# Side-chain swaps in a minibinder against a YbaB/EbfC family protein

The target is a YbaB/EbfC family nucleoid-associated protein from Saccharopolyspora indica.

Target sequence: MNADLPEMTDLLQRMQHQQAEIDRIRRDIDSSLVSGCSRDNEVTATVRGTGRFTEIAIDPEALRRYDARDIGEMVAEAANDALEQLAKTAEQRLTPVLGELG

Starting binder, 80 residues: SYDEVMEKMLSKELEKIMFNVQLVMKGVNHADLDELQEAYNLLKDAFDDVKDMSPEYDTETIKEAQKLLEKLAKAIDKRR

Here is the predicted structure of the unmutated complex.
Amino acid sequence: MNADLPEMTDLLQRMQHQQAEIDRIRRDIDSSLVSGCSRDNEVTATVRGTGRFTEIAIDPEALRRYDARDIGEMVAEAANDALEQLAKTAEQRLTPVLGELG
Amino acid sequence: SYDEVMEKMLSKELEKIMFNVQLVMKGVNHADLDELQEAYNLLKDAFDDVKDMSPEYDTETIKEAQKLLEKLAKAIDKRR
Repeated sequence: MNADLPEMTDLLQRMQHQQAEIDRIRRDIDSSLVSGCSRDNEVTATVRGTGRFTEIAIDPEALRRYDARDIGEMVAEAANDALEQLAKTAEQRLTPVLGELG
Repeated sequence: SYDEVMEKMLSKELEKIMFNVQLVMKGVNHADLDELQEAYNLLKDAFDDVKDMSPEYDTETIKEAQKLLEKLAKAIDKRR
């Protein structure tokens, strides 16, 4: 069995396939919506894969229990969680392709 | 962060393409002009993706990719 060097055509096709797969995944991530929430799930933030937040949802009962400073803190928690979930999503989507080719 | 994940991904893709282009260069006498041009285009695209994502990114990988692009361009020019 000859395992030394792949045919030049096969090598180039693998390179093209890898780029196409990664481009597809990047496009899928860019169009996705990912959510995060505050510690008690009272504020939820939704972010698009491009980094643009599309929604901040606040439980109306949180507005009764907490003052504005607390609500602002909860919004920051939800936003940071959404960004962390986006990073995890990107890593999860890309790992099979990059590991498959390596 | 998301930006860090994407930067690492693009850099890993570039490294894999660089490894394959180095194999192309080892067999350069057996590659035709179209194959050398295609290898150049694939490496250039991956290089540009990293630079577009992180224009200030200046690592050993980027420097090596640039040198490899130059070697490939010279090999293409000699065939003309």

All structures and binding effects described here are computed, and none is measured.

Mutant 1. Here swapping the binder's Met6 to Phe and Glu13 to Phe lowers predicted binding sharply. In the starting design, Met6 rests on target Arg26 and Leu94, and Glu13 on target Ile22. The mutant cannot be placed reliably, perhaps because a rigid ring fits poorly where a flexible chain lay.

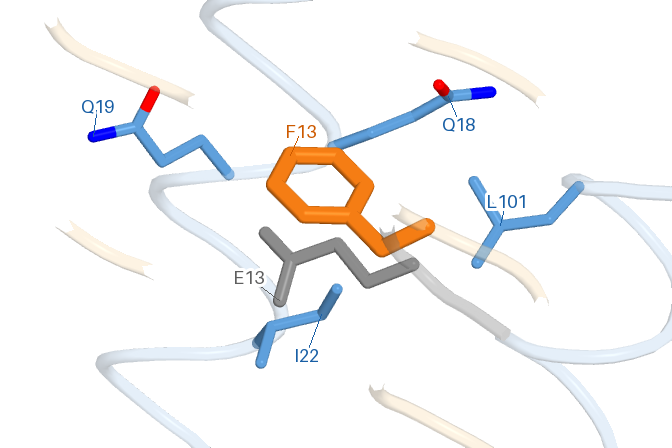
Glu13 to Phe near target Gln18, Gln19 and Ile22, with the old side chain gray, the new one orange and target residues blue. Each close-up shows one of several predicted models, with close polar atoms joined by dashes; the text goes by what most predictions agree on, which may be fewer bonds.

Mutant 2. The Met9 to Leu, Glu38 to Gln variant brings no predicted gain or loss, so the starting design stays. On the binder's first helix, Leu9 keeps target Leu94 and Leu98 but loses Ile22 and Arg26. On its second, Gln38 preserves the hydrogen bond to target Gln16, which evidently needs no charge.

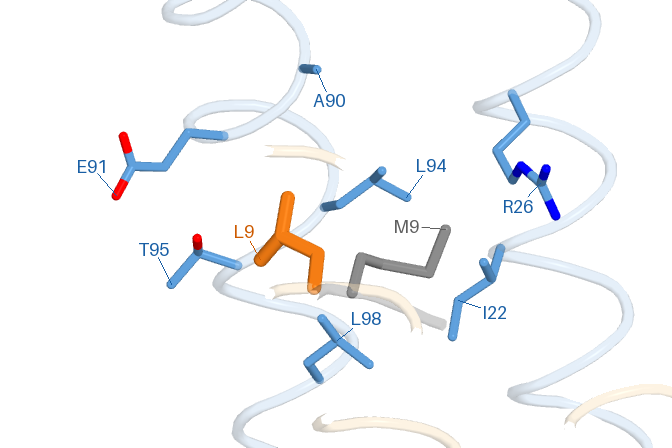
Met9 to Leu among target Ile22, Arg26, Leu94 and Leu98.

Mutant 3. What Leu23 to Phe with Glu35 to Ser does to predicted binding is essentially nothing. The binder's new ring keeps target Leu11 and adds Met1, Ala3 and Glu7, while the short Ser35 gives up packing against target Met8 and Leu12. Gain and loss may cancel, and neither swap is kept.

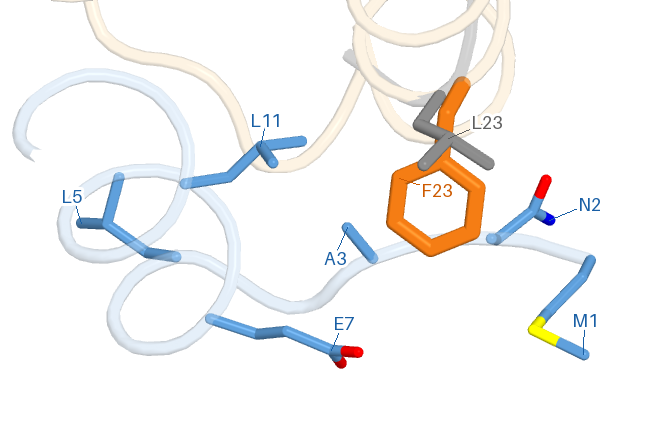
Leu23 to Phe near target Met1, Ala3, Glu7 and Leu11.

Mutant 4. Here is the call for Met9 to Lys with Leu42 to Phe: predicted binding is far down. Binder Met9 normally lies among target Ile22, Arg26, Leu94 and Leu98, and binder Leu42 against target Met15 and Gln16. No dependable complex emerges. A positive charge in that largely oily patch is a plausible cause, though the bulkier Phe42 could contribute.

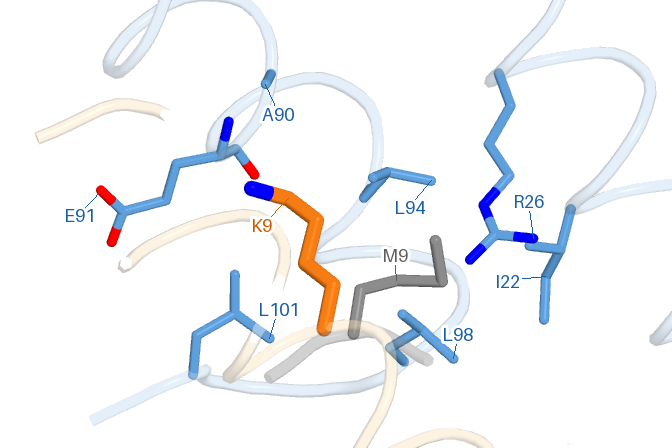
Met9 to Lys near target Ile22, Arg26, Leu94 and Leu98.

Mutant 5. I'd call Glu35 to Lys with Asp45 to Glu neutral for predicted binding, and neither carries forward. Binder Lys35 lies against target Met8 and Leu12 as glutamate did, suggesting that this contact uses the carbon stem whatever the charge. Binder position 45, which only grazed target Gln19, now brings its negative charge near target Asp23.

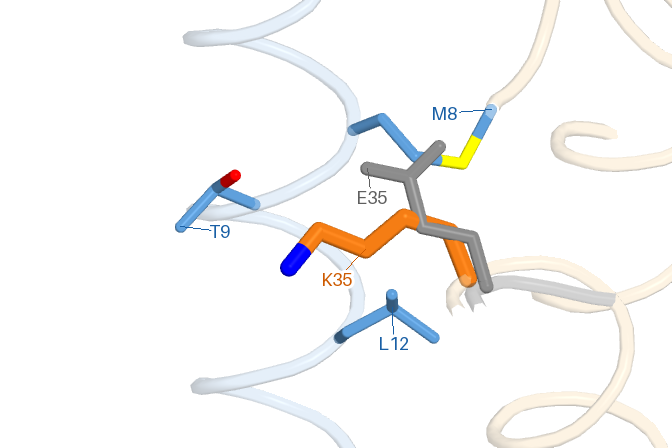
Glu35 to Lys beside target Met8, Thr9 and Leu12.

Mutant 6. With Met9 to Leu and Glu13 to Gln, the binder's predicted affinity holds steady, so the starting design stays. Binder Leu9 again retains only target Leu94 and Leu98. Binder Gln13, similar in shape to glutamate, still rests on target Ile22.

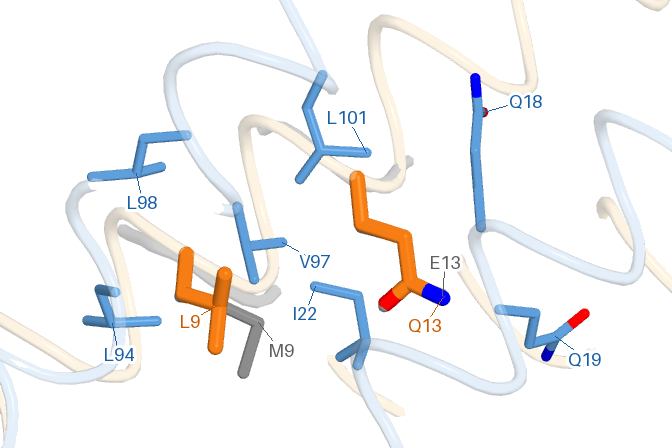
Met9 to Leu and Glu13 to Gln near target Ile22, Leu94 and Leu98.

Mutant 7. Here Tyr2 to Ile with Asp32 to Ser raises predicted binding, giving a new best design so far. Binder Tyr2 covered target Ile29, Leu86, Ala87 and Ala90, whereas Ile2 touches only Leu86. Binder loop position 32 has no lasting contact before or after. Elsewhere, binder Val5 reaches target Ala87 and binder Glu35 hydrogen-bonds to target Thr9. The helices may settle better, but the swapped residues' own contacts do not explain the gain.

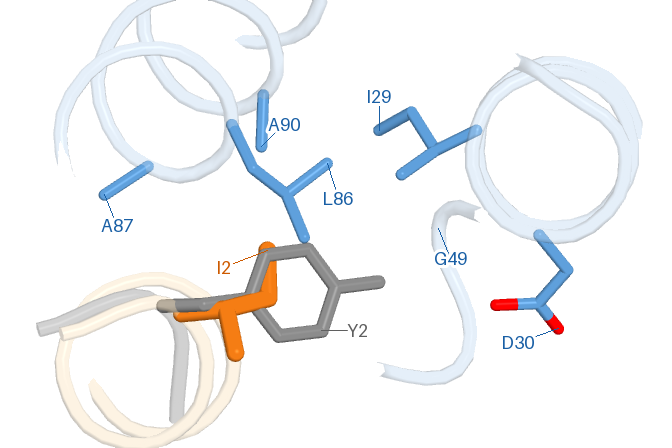
Tyr2 to Ile near target Ile29, Leu86, Ala87 and Ala90.

Mutant 8. The Ile2 to Val, Val24 to Thr variant is one to drop, with much weaker predicted binding. Binder Val2 still touches target Leu86, while binder position 24 keeps target Met8 but loses Leu11. Threonine puts a hydroxyl in place of a methyl, which may suit this oily spot poorly. Binder Lys8 and Lys26 also lose target Leu101 and Leu5, respectively.

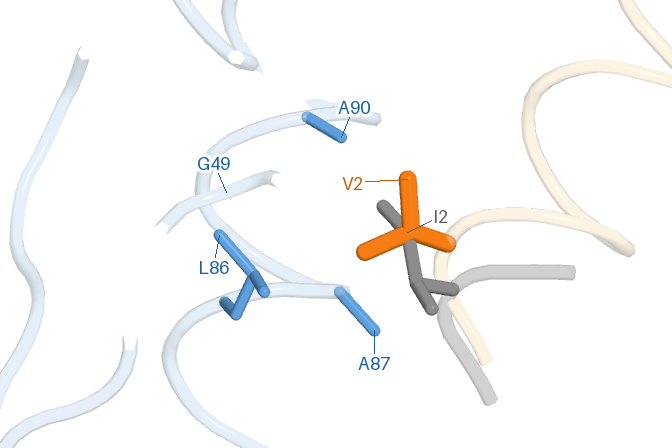
Ile2 to Val near target Leu86, Ala87 and Ala90.

Mutant 9. What Ser1 to Trp with Asn20 to Tyr does to predicted binding is reduce it greatly. Binder Ser1 only brushed target Ala87, whereas Trp1 lies against Asn80, Leu83 and Glu84. Binder Tyr20 adds target Arg14 to Leu11 and Met15. These contacts do not explain the loss, and they show that touching more of the target need not help.

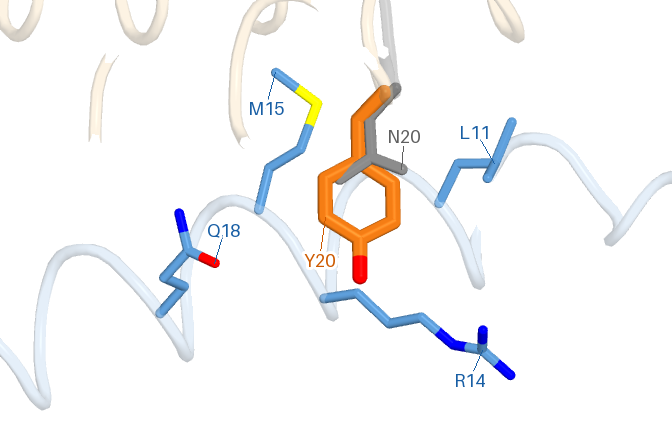
Asn20 to Tyr near target Leu11, Arg14, Met15 and Gln18.

Mutant 10. Here is the call for Lys12 to Ile with Glu35 to Ser: predicted binding is down. Binder Ile12 keeps target Leu98, but Ser35 loses the hydrogen bond to target Thr9 and scarcely reaches Met8 and Leu12. The whole binder also shifts. Ser35 was tolerated in mutant 3, so the cost may come from Ile12 or from a hydrogen bond the starting design lacked.

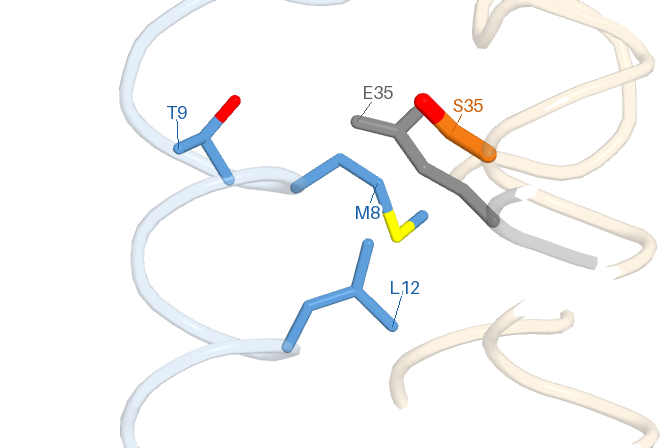
Glu35 to Ser beside target Met8, Thr9 and Leu12.

Mutant 11. I'd call Leu23 to Met with Leu42 to Asn a loser for predicted binding. Binder Met23 keeps target Leu11. Binder Asn42 keeps target Met15 and trades Gln16 for Gln19, with a backbone hydrogen bond. A polar amide probably covers the methionine less well than leucine does, and binder Glu35 also loses its bond to target Thr9.

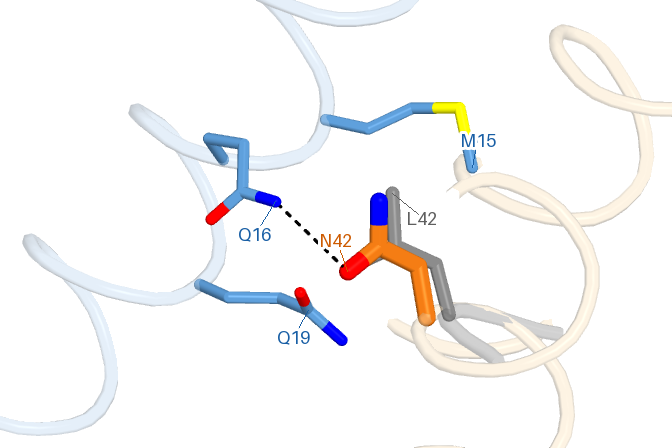
Leu42 to Asn beside target Met15, Gln16 and Gln19.

Mutant 12. Through Lys16 to Leu and Ala39 to Leu, the binder's predicted affinity rises, making this the best design so far. Binder position 16 moves from target Leu98 to Gln18 and Leu101. On the binder's second helix, Ala39 hardly reached target Leu12, but Leu39 nestles among Met8, Leu11, Leu12 and Met15. Filling that hydrophobic space is a likely benefit, though neither swap is tested alone. Binder Lys8 also gains a salt bridge to target Glu91.

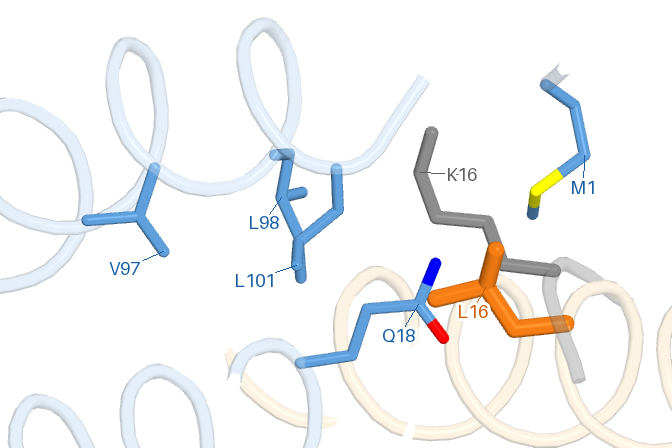
Lys16 to Leu near target Gln18, Leu98 and Leu101.

Mutant 13. Here Ile2 to Phe with Glu13 to Gln keeps predicted binding steady, and neither is adopted. Binder Phe2 spreads from target Leu86 onto Ile29, Ala87 and Ala90, as tyrosine once did. Binder position 13 keeps target Ile22, but its salt bridge to Arg26 becomes a hydrogen bond. That change, or binder Met9 losing target Ile22 and Ile25, may offset the added packing.

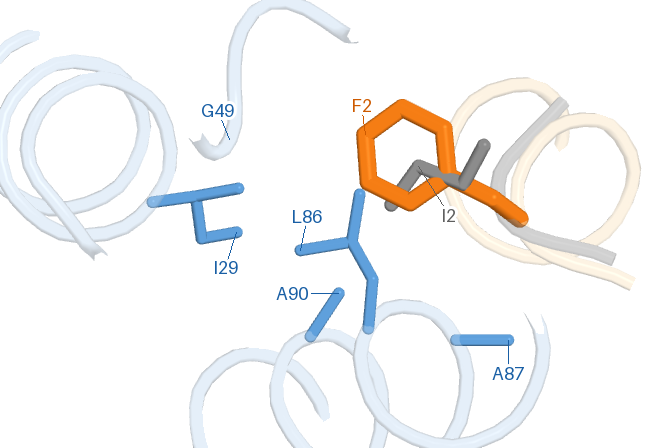
Ile2 to Phe near target Ile29, Leu86, Ala87 and Ala90.

Mutant 14. The Ile2 to Trp, Glu38 to Arg variant is predicted to bind far worse and is dropped. Binder Trp2 adds target Ala87 and Ala90, while Arg38 loses glutamate's contact with target Leu12. The binder shifts, breaking its Lys8 salt bridge to target Glu91 and bringing its Glu13 near the like-charged target Asp23. The large ring or the charge reversal could be responsible.

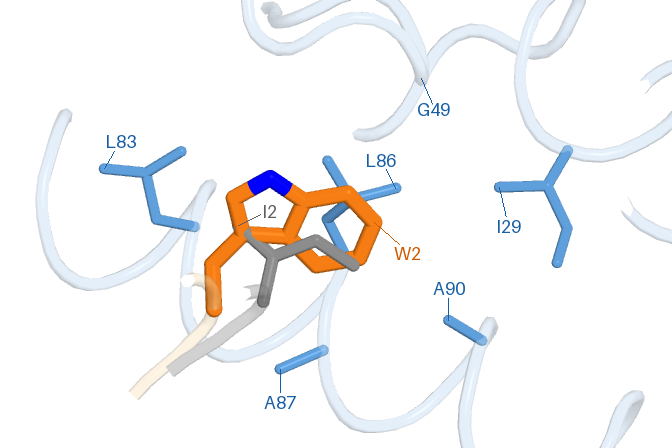
Ile2 to Trp near target Leu86, Ala87 and Ala90.

Mutant 15. What Ile2 to Glu with Leu10 to Asn does to predicted binding is cut it steeply. Binder Ile2 sat against target Leu86 and binder Leu10 skimmed target Arg26, but the mutant has no trustworthy placement. A carboxylate is a poor partner for leucine, and asparagine may destabilize the binder's helix.

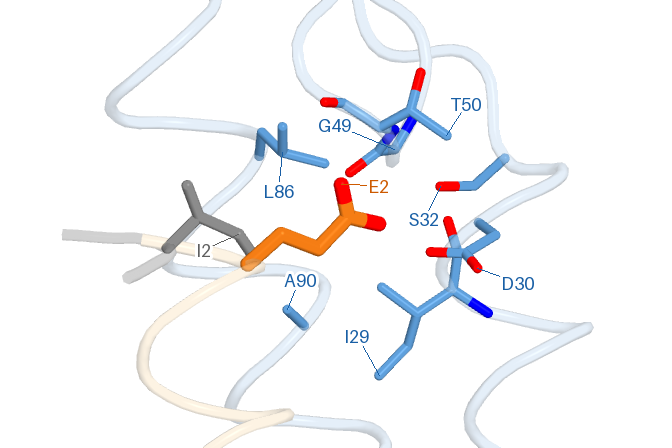
Ile2 to Glu, overlaid on the earlier design's pose, near target Ile29, Asp30 and Leu86.

Mutant 16. Here is the call for Met9 to Leu with Leu10 to Tyr: predicted binding is up, and this becomes the best design so far. Binder Leu9 keeps methionine's partners, target Ile22, Ile25, Arg26 and Leu94. Binder Tyr10 only grazes target Arg26, as leucine did. The contacts leave the gain unexplained. Leu9 appeared in neutral mutants 2 and 6, so Tyr10 or the swaps kept since then may matter.

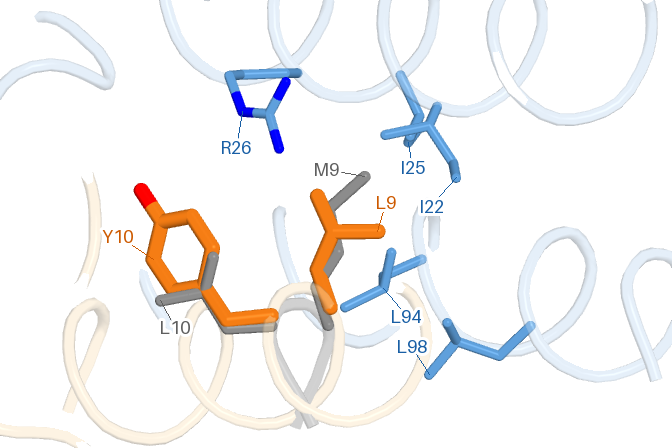
Met9 to Leu and Leu10 to Tyr near target Ile22, Ile25, Arg26 and Leu94.

Mutant 17. I'd call His30 to Arg with Lys78 to Glu neutral for predicted binding, so both are set aside. In the binder's loop, the longer Arg30 rests on target Leu5, which histidine scarcely reached. Position 78, on the binder's third helix, has no persistent target contact with either charge.

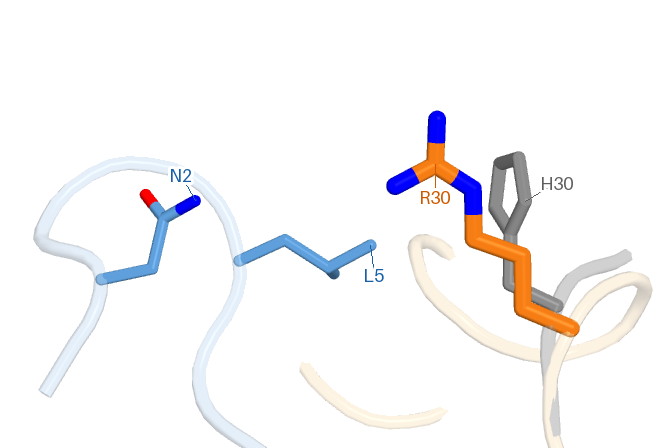
His30 to Arg near target Asn2 and Leu5.

Mutant 18. With Leu9 to Val and Val24 to Tyr, the binder's predicted affinity falls heavily. Binder Val9 gains target Leu98 but loses Ile25 and Arg26, perhaps because it is too short. Binder position 24 goes from brushing target Leu11 to pressing on Met8. Both salt bridges, binder Lys8 to target Glu91 and binder Glu13 to target Arg26, disappear.

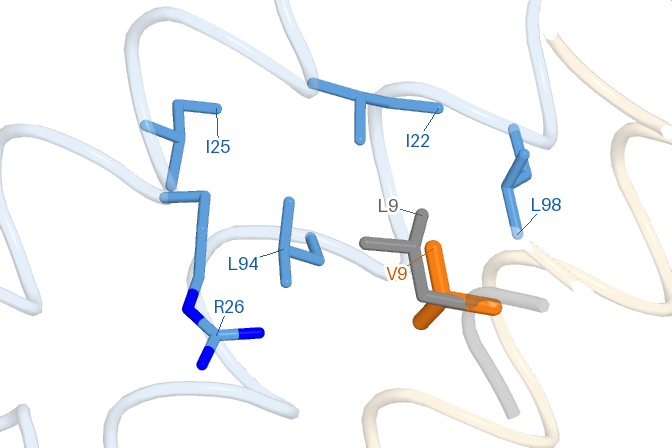
Leu9 to Val among target Ile22, Ile25, Arg26, Leu94 and Leu98.

Mutant 19. Here Leu9 to Phe with Lys26 to Leu lowers predicted binding sharply. Like valine, binder Phe9 trades target Ile25 and Arg26 for Leu98, and the salt bridge to target Glu91 is lost. Binder Leu26 makes firmer contact with target Leu5 than lysine did. Since both smaller and larger side chains give this pattern at position 9, shape probably matters alongside hydrophobicity.

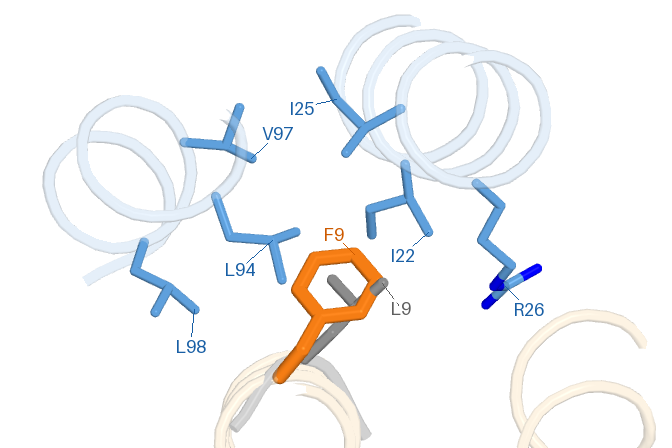
Leu9 to Phe among target Ile22, Ile25, Arg26, Leu94 and Leu98.

The best design overall is mutant 16, which has a confidently modelled interface and is predicted to bind far better than the start. It carries Tyr2 to Ile, Met9 to Leu, Leu10 to Tyr, Lys16 to Leu, Asp32 to Ser and Ala39 to Leu.

Final binder: SIDEVMEKLYSKELELIMFNVQLVMKGVNHASLDELQELYNLLKDAFDDVKDMSPEYDTETIKEAQKLLEKLAKAIDKRR

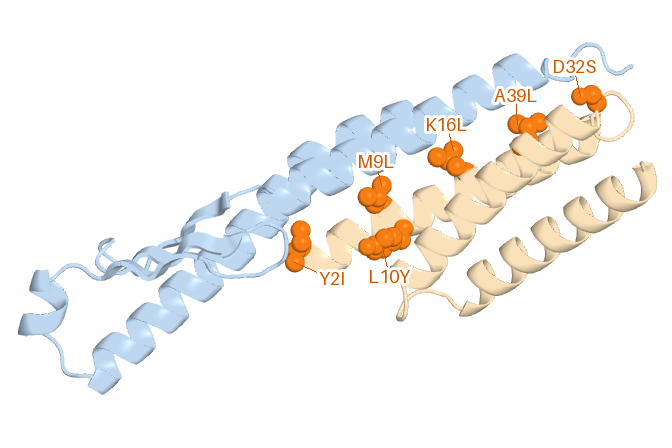
The final complex, with the target pale blue, the binder pale orange and side chains that differ from the start as orange spheres.

The predictions favor hydrophobic side chains of moderate size along two binder helices. On the first, they favor Ile2 against target Leu86, Leu9 among target Ile22, Ile25, Arg26 and Leu94, and Leu16 by target Gln18 and Leu101. On the second, they favor Leu39 and Leu42, which together cover target Met8, Leu11, Leu12, Met15 and Gln16. Binder Lys8 and Glu13 add salt bridges to target Glu91 and Arg26, although glutamine is tolerated at 13.

Because every swap came paired with another, the cautions are inferences. The predictions disfavor charge at binder positions 2 and 9, valine or phenylalanine at 9, and replacing Val24 or Leu42 with polar or aromatic residues. Added rings often enlarge the contact area without a predicted gain, so this target appears to favor a snug aliphatic fit over bulk.